# Fitting a nanobody to a PTS EIIB domain

How can one binder satisfy a surface that is partly greasy and partly charged? This site set helical leucines, isoleucines and aromatic rings beside a loop carrying an aspartate, an arginine and a histidine. Covering nonpolar side chains is generally favorable, but any polar group covered along with them needs a partner to replace the water it loses.

The target was a PTS EIIB type-4 domain-containing protein from Bacillota, and the binder was a nanobody (VHH). Every structure and verdict here came from computation, with nothing measured at the bench.

Target sequence: MKNVFVRIDDRLLHGQVVVSWIPYLRAKEVVIADDEYANDEFISELIKSSGPEGVIVHVKTIDETAAYLSDDNQNKILVLLRSIEGIKKLIKKTKISSINIGGVGAAQGRKRYYNSIHLSDDELNILNDIANDNIYVEIRILPKDKAIIIKGN

Starting nanobody: EVQLVESGGGLVKPGGSLRLSCAASGFTFSDYLMAWFRQAPGKEREFVSAINPSGKTLYVDSVKGRFTISRDNAKNSLYLQMNSLRAEDTAVYYCAASDSWVVVDGQIQYWGQGTLVTVSS

Structure prediction before any mutation:
């Protein structure tokens, strides 16, 4: 049975935050869905080799990720994307029922939205559009935190 | 303020050894991936070695078997033991830290100022 958890985190697979999510989800696989990193063989091999013990780390383009997730019999998978723009492309190619926003740091053009999460107006519009399409969108940094739900408009 | 301060660089003959150190402060050292990068004159900065919070190590192929990365979380220190040094190892060596376990230049949050290693007869 397929279990896919999709998280946006601009630092991808990082320290205690990601290690907390991997045990919580009982994930056996992590897919880093990123067109830039997936198209660089050296960087891909470094990333695949840097993951925690007992977890298979993949680096795939968005298109490859969508194809990989289409199998109904896949293991529990944590999918990590660097950006809200990347999730737009993934949603168009495969069914995703929920999205976790875990890391979107300060940058030019972004405003603080909640806690350490910063969003531009365009990024917030994208998240509202996703929520309007009946996809569950949450901000939750750690598994123990209360979710802040983006409900759309 | 985060600081990464490298030491231990110097002039060494081919075949020799050096041990680099990096003293870290201003962040929870044990939670971070630590890495060494190097930059030879006229070249881009390149990955050398990394050690993640769980102790898993990575090396670029050209240094495997000659360099050993280690960390001491109690002393907030990162080390690189460099053996069998070659002329092509001449570079400025940078200590690097990231809370991301994705080891690429663009994901590195903090850089040291570097320590020069020169391998020359």
């Amino acid at each position: 049975m397929k279990n896919v958890f999709v998280r946006i985190d601009d630092r991808l697979l990082h320290g205690q935050v990601v290690v907390s999510w991997i045990p919580y989800l009982r994930a056996k696989e992590v897919v880093i869905a990123d067109d830039e990193y997936a198209n660089d063989e050296f960087i891909s091999e470094l990333i695949k080799s840097s993951g925690p013990e007992g977890v298979i780390v993949h680096v795939k383009t968005i298109d490859e990720t969508a194809a990989y997730l289409s199998d109904d019999n896949q293991n529990k998978i944590l999918v990590l994307l660097r950006s809200i723009e990347g999730i737009k492309k993934l949603i168009k190619k495969t069914k995703i029922s929920s999205i976790n926003i875990g890391g979107v740091g300060a940058a030019q053009g972004r405003k603080r939205y909640y806690n350490s999460i910063h969003l531009s107006d365009d990024e917030l519009n994208i998240l509202n559009d996703i929520a309007n399409d009946n996809i569950y969108v949450e901000i939750r940094i750690l598994p123990k935190d209360k979710a802040i739900i983006i409900k759309g408009n | 303020e985060v600081q990464l301060v490298e030491s231990g660089g110097g002039l060494v003959k081919p075949g020799g050894s050096l041990r680099l150190s990096c003293a870290a402060s201003g962040f929870t050292f044990s939670d971070y991936l630590m890495a060494w990068f190097r930059q030879a004159p006229g070249k881009e900065r390149e990955f050398v070695s990394a050690i993640n919070p769980s102790g898993k190590t990575l090396y670029v192929d050209s240094v495997k078997g000659r360099f050993t990365i280690s960390r001491d979380n109690a002393k907030n220190s990162l080390y690189l033991q460099m053996n069998s040094l070659r002329a092509e190892d001449t570079a400025v060596y940078y200590c690097a830290a990231s809370d991301s376990w994705v080891v690429v230049d663009g994901q590195i949050q903090y850089w040291g100022q570097g320590t020069l290693v020169t391998v020359s007869s």

Residues are numbered sequentially along each chain, without an antibody numbering scheme. In the starting model, the nanobody's third binding loop, CDR3, reached from the target's loop around Arg11 to its helical Tyr37, Ile43 and Ile47. CDR2 met target Ser49 and Ser50, while the framework covered target Phe42 and Leu46. Each mutant was made from, and compared with, the best design so far, called the current lead.

## 1. Val104→Phe

Val104→Phe, in CDR3, was predicted to be damaging. The valine had rested against target Tyr37 and Ile43, whereas the mutant could not be placed reliably on the target. Phenylalanine is also nonpolar but much larger, so the ring may have lacked room. The starting design remained the current lead.

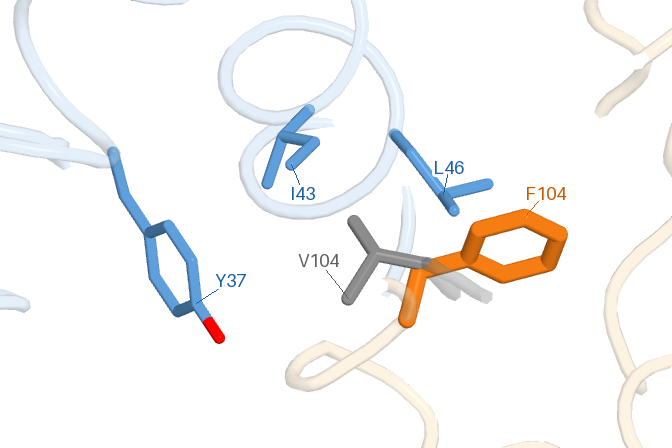
Val104→Phe, with the old side chain in gray, the new one in orange, and target Tyr37, Ile43 and Leu46 in blue. Each close-up shows one of several predicted models, with close polar atoms joined by dashes; the text goes by what most predictions agree on, which may be fewer bonds.

## 2. Lys56→Leu

In CDR2, Lys56→Leu was predicted to be damaging. Lysine had lain against target Ser49 and hydrogen-bonded to its backbone. With leucine, no dependable model of the complex emerged. A leucine side chain cannot donate a hydrogen bond, which is a plausible reason for the setback. Lys56 stayed.

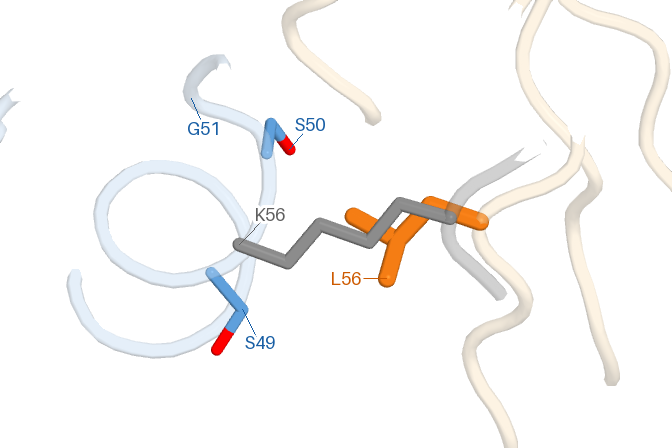
Lys56→Leu beside target Ser49, Ser50 and Gly51.

## 3. Asp99→Glu

Asp99→Glu, in CDR3, was predicted to be advantageous. Both acids pressed against target Arg11 and formed a salt bridge with it, but glutamate gave up a backbone-to-backbone hydrogen bond with target Gly15. The contacts alone did not explain the gain, though an extra methylene might let the charges pair with less strain on the loop. This mutant became the current lead.

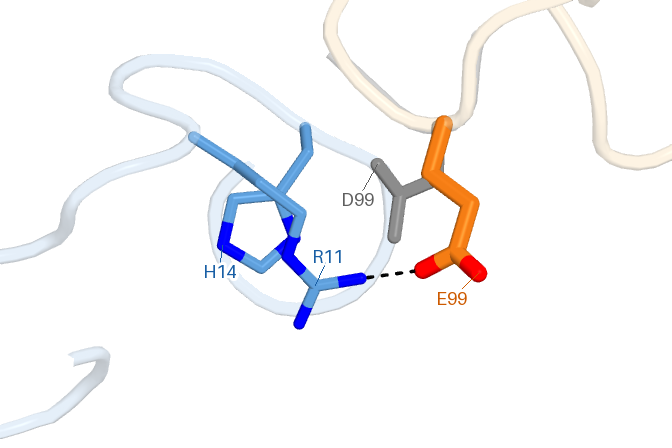
Asp99→Glu with target Arg11 and His14.

## 4. Ser100→Thr

The neighboring CDR3 mutation, Ser100→Thr, was predicted to be damaging. Serine had nestled against target Arg11 and hydrogen-bonded to its backbone, while the threonine mutant's placement was uncertain. Threonine keeps the hydroxyl but adds a methyl group, which may have crowded the contact or altered the loop's shape. Serine was retained.

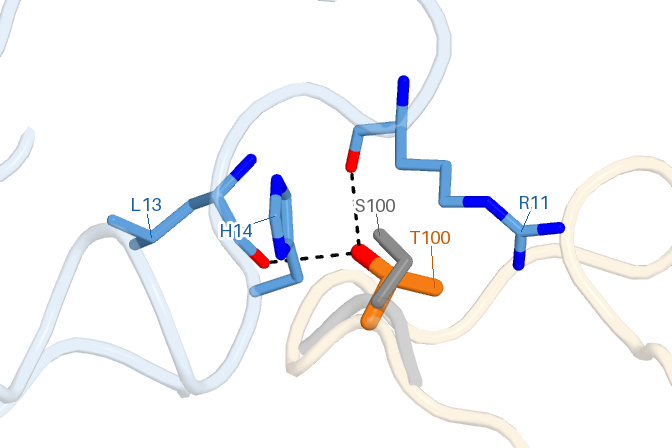
Ser100→Thr near target Arg11, Leu13 and His14.

## 5. Gln107→Leu

Farther along CDR3, Gln107→Leu was predicted to be tolerated, leaving the design essentially level. Glutamine's hydrogen bond to the backbone of target Asp10 gave way to glancing contacts with target Asp10, Leu12 and Tyr37. Elsewhere, binder Lys56 settled against target Ser49, and binder Trp101 lost its packing with target Leu13 and Gly51. With no net benefit, the mutation was not carried forward.

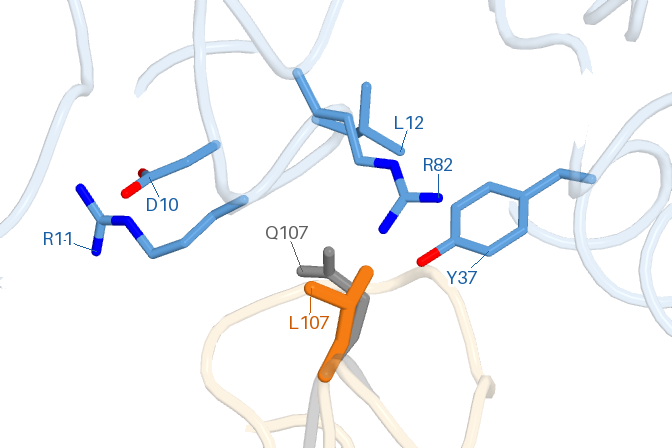
Gln107→Leu among target Asp10, Arg11, Leu12, Tyr37 and Arg82.

## 6. Val102→Asp + Val103→Asn

The CDR3 pair Val102→Asp + Val103→Asn was predicted to be severely damaging. Binder Val102 had sat against target Leu12 and Ile47, while binder Val103 only grazed target Leu46 and Ser50. The mutant yielded no trustworthy bound arrangement. Burying a charge among nonpolar side chains was a likely cost, although the two mutations were not separated. The current lead stood.

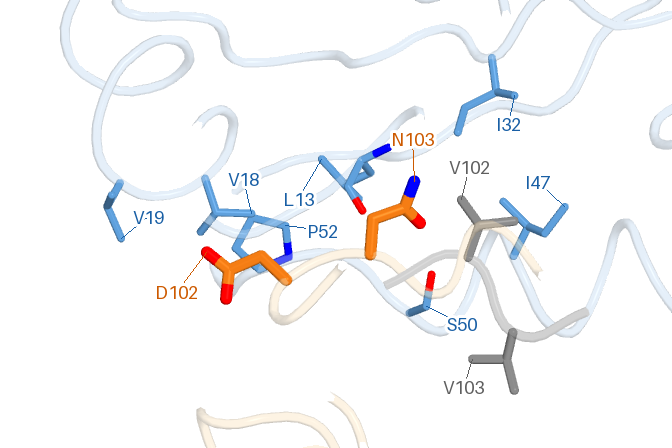
Val102→Asp + Val103→Asn laid onto the earlier design's pose, with target residues including Leu13, Val18, Ile47 and Ser50.

## 7. Val102→Ile + Val103→Pro

At the same positions, Val102→Ile + Val103→Pro was predicted to be strongly advantageous. Isoleucine kept the contacts with target Leu12 and Ile47 and added Leu13. Proline, like the valine before it, only skimmed target Leu46 and Ser50. Binder Lys56 gained a hydrogen bond to the backbone of target Gly51, while binder Trp101 stopped packing against target Leu13 and Gly51.

Isoleucine may have filled the nonpolar space better, and proline may have stiffened the loop in a useful shape, but neither could be credited alone. Both entered the current lead.

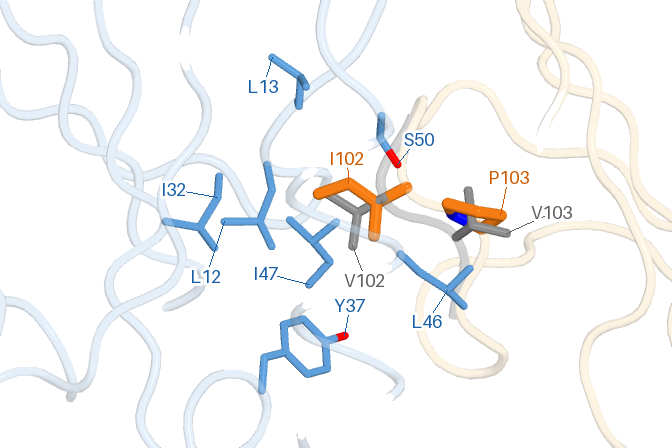
Val102→Ile + Val103→Pro with target residues including Leu12, Leu13, Leu46, Ile47 and Ser50.

## 8. Glu99→Val + Pro103→Ile

Together, Glu99→Val + Pro103→Ile were predicted to be highly damaging. Glutamate had paired with target Arg11, and proline had lightly touched target Leu46 and Ser50. The mutant's position was too uncertain to assign new contacts. Losing the charge, loosening CDR3, or both could have been responsible, and neither mutation was kept.

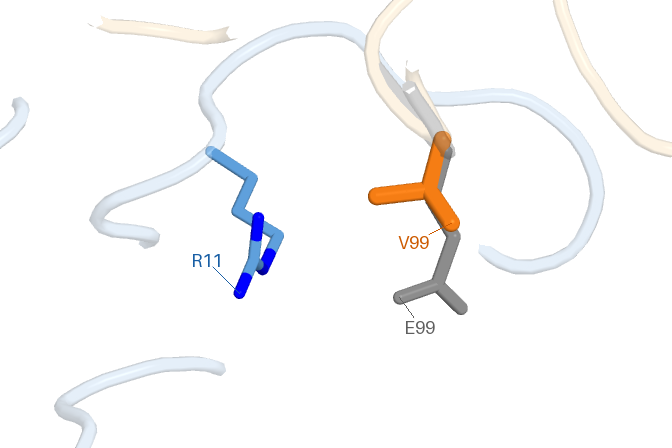
The Glu99→Val mutation beside target Arg11.

## 9. Gln107→Leu

Made in a design that now carried Ile102 and Pro103, Gln107→Leu was predicted to be advantageous. Glutamine had hydrogen-bonded to the backbone of target Asp10 and leaned on target Arg11. Leucine merely brushed target Asp10, Leu12, Tyr37 and Arg82, so the contacts offered no clear explanation.

The same mutation had been neutral in mutant 5, suggesting that its value depended on the rest of CDR3. Leu107 joined the current lead.

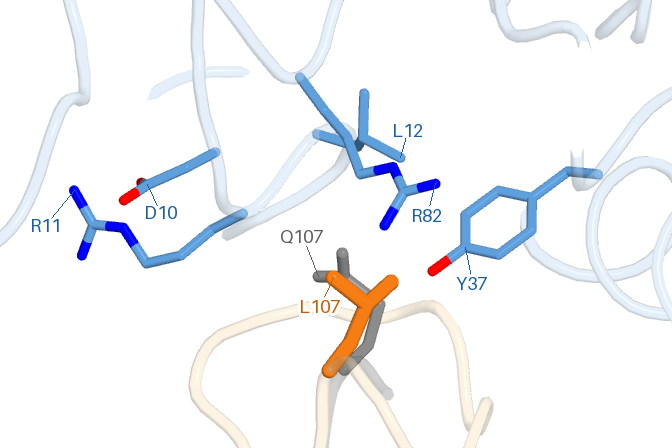
Gln107→Leu with target Asp10, Arg11, Leu12, Tyr37 and Arg82.

## 10. Glu99→Asp

Restoring the shorter acid with Glu99→Asp was predicted to be severely damaging. Aspartate preserved the packing and salt bridge with target Arg11, and added hydrogen bonds to target His14 and the backbone of Gly15. Binder Trp101 gained contact with target Pro52, while binder Ser100 lost its packing against target Arg11.

These contacts did not readily account for so large a drop, but the direction agreed with mutant 3. More hydrogen bonds need not make a better design, and Glu99 stayed.

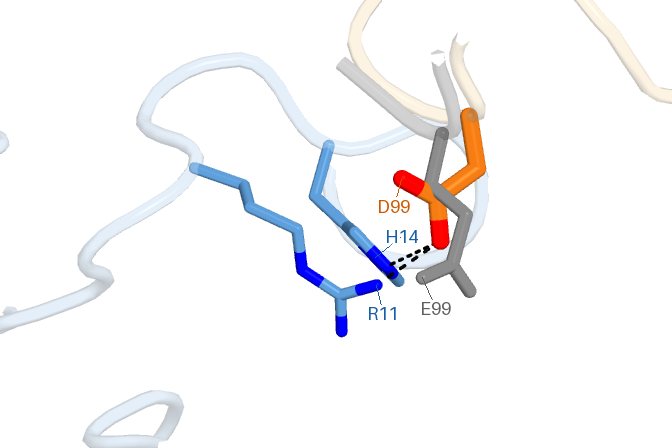
Glu99→Asp next to target Arg11 and His14.

## 11. Lys56→Ser + Glu99→Trp

Spanning CDR2 and CDR3, Lys56→Ser + Glu99→Trp was predicted to be very damaging. Lysine had hydrogen-bonded to the backbone of target Ser49 and Gly51, whereas the short serine made no lasting contact. Tryptophan still lay against target Arg11 but could not form the salt bridge. Binder Leu107 gained packing with target Tyr37, apparently too little to offset one or both polar losses. The current lead was unchanged.

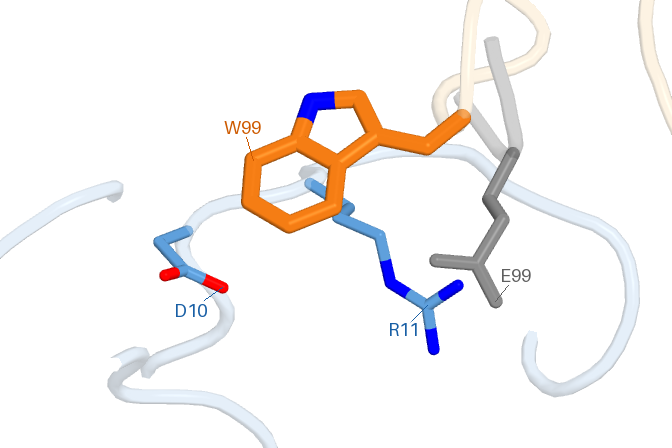
The Glu99→Trp mutation with target Asp10 and Arg11.

## 12. Leu58→Phe

The CDR2 mutation Leu58→Phe was predicted to be damaging. Leucine had covered target Ser49, and the ring extended that contact to Ser50. The backbone of binder Trp101 gained a hydrogen bond to target Ser50, but binder Lys56 lost its bond to target Gly51. The added bulk may have disturbed how CDR2 sat, and leucine was kept.

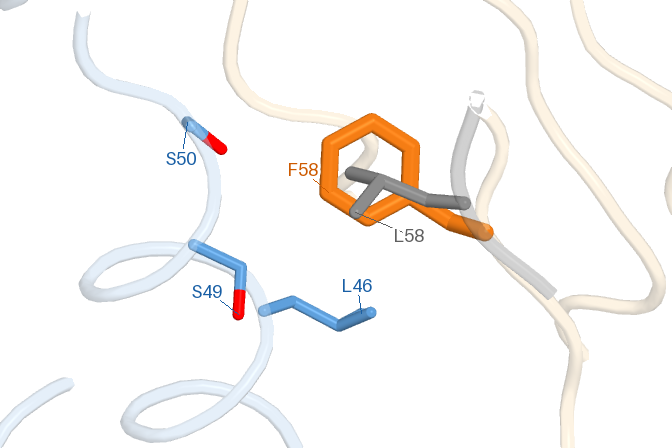
Leu58→Phe alongside target Leu46, Ser49 and Ser50.

## 13. Trp101→Leu + Leu107→Ile

Within CDR3, Trp101→Leu + Leu107→Ile was predicted to be highly damaging. Binder position 101 kept its backbone hydrogen bond with target Leu13 but lost the tryptophan's packing against target His14 and Val18. The new isoleucine sat more firmly on target Leu12, Tyr37 and Arg82, and binder Leu58 and Val104 picked up target Ser50 and Ile47, respectively. Losing the broad indole ring may have outweighed those gains, though the pair left this unproven. Neither mutation was adopted.

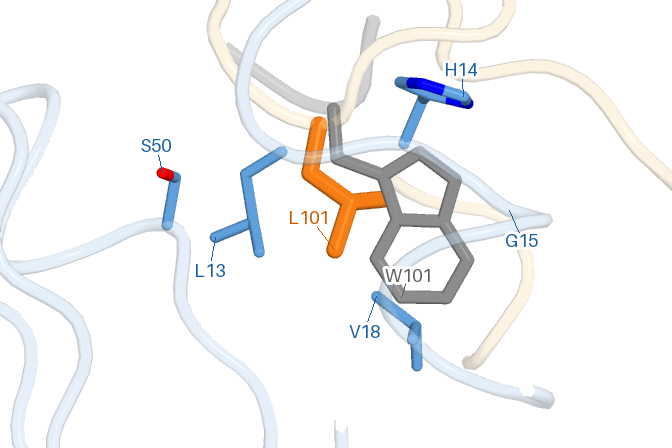
The Trp101→Leu mutation among target Leu13, His14, Gly15, Val18 and Ser50.

## 14. Pro103→Thr + Val104→Thr

Pro103→Thr + Val104→Thr was predicted to be severely damaging. In the current lead, the proline now rested against target Leu46, which its replacement scarcely reached. Binder Thr104 preserved valine's contacts with target Tyr37 and Ile43 and added a hydrogen bond to that tyrosine. The bond may not have repaid the cost of putting hydroxyls on a greasy surface, or of a more flexible CDR3. The pair was set aside.

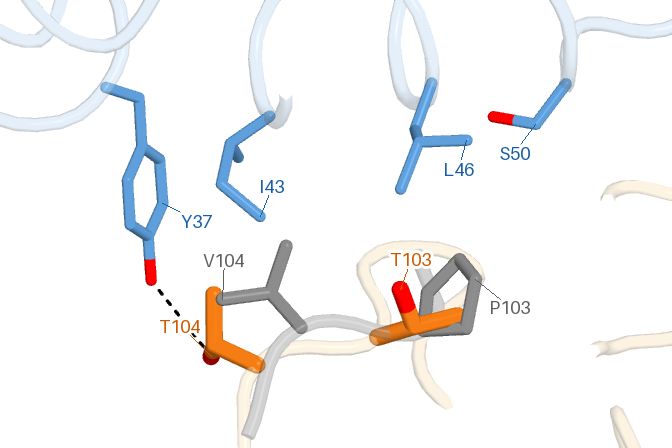
Pro103→Thr + Val104→Thr with target Tyr37, Ile43, Leu46 and Ser50.

## 15. Leu58→Ser

Back in CDR2, Leu58→Ser was predicted to be very damaging. Leucine's packing against target Ser49 dwindled to faint contacts with target Leu46 and Ser49. A new hydrogen bond from the backbone of binder Trp101 to target Ser50 did not compensate, nor did packing between binder Leu107 and target Tyr37. Taken with mutant 12, this suggested that a medium-sized nonpolar side chain suited the position. Leu58 remained.

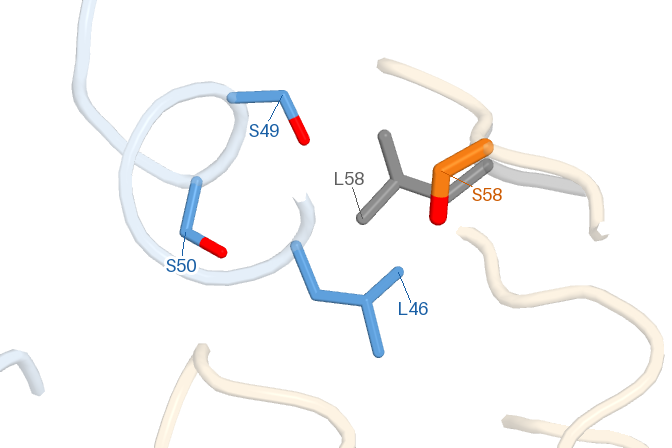
Leu58→Ser near target Leu46, Ser49 and Ser50.

## 16. Glu99→Ser + Pro103→Ala

The combination Glu99→Ser + Pro103→Ala was predicted to be strongly damaging. Serine offered target Arg11 a hydrogen bond in place of glutamate's salt bridge and packing, and alanine made only marginal contact with target Leu46, where proline had rested. Either CDR3 change could have contributed, and the current lead held.

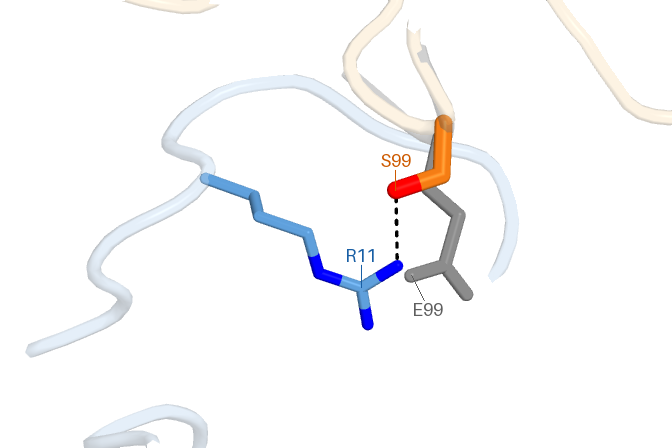
The Glu99→Ser mutation beside target Arg11.

## What this target wants from a binder

The best design was mutant 9, which carried Asp99→Glu + Val102→Ile + Val103→Pro + Gln107→Leu. It was predicted to be far better than the start, and its interface was modelled with confidence.

Final nanobody: EVQLVESGGGLVKPGGSLRLSCAASGFTFSDYLMAWFRQAPGKEREFVSAINPSGKTLYVDSVKGRFTISRDNAKNSLYLQMNSLRAEDTAVYYCAASESWIPVDGLIQYWGQGTLVTVSS

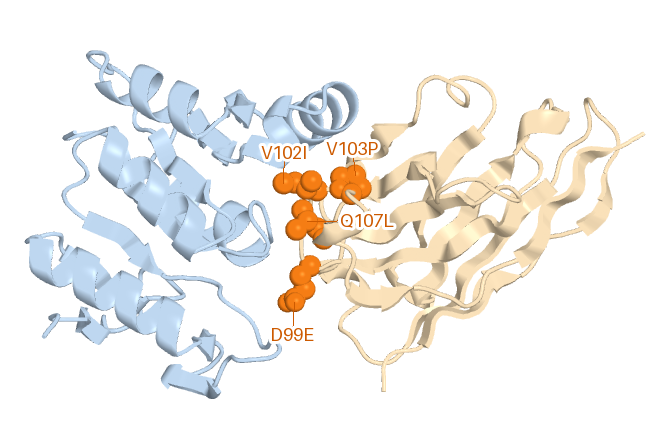
The whole final complex, with the target in pale blue, the binder in pale orange, and side chains that differ from the start as orange spheres.

The predictions favored a CDR3 that met the target's charged loop with polar residues and its greasy surface with nonpolar ones. Binder Glu99 supplied a long acid for target Arg11, and the small Ser100 bonded to that arginine's backbone. Binder Trp101 spread an aromatic ring over target His14 and Val18. The binder's Ile102, Pro103 and Val104 then formed a compact nonpolar run across target Leu12, Leu13, Tyr37, Ile43, Leu46 and Ile47. At the edge, binder Leu107 helped only once Ile102 and Pro103 were present.

In CDR2, the predictions favored a long hydrogen-bond donor, Lys56, for the backbone of target Ser49 and Gly51, with the binder's mid-sized Leu58 alongside. Framework Phe47 and Val60 covered the patch formed by target Phe42 and Leu46, but were never varied.

On the binder, the predictions argued against shortening the acid at 99, putting leucine at 56, adding bulk at 58, 100 or 104, and shrinking 58 to serine. Paired mutations also cautioned, less directly, against removing the charge at 99, the indole at 101 or the proline at 103, and against placing polar side chains at 102 through 104.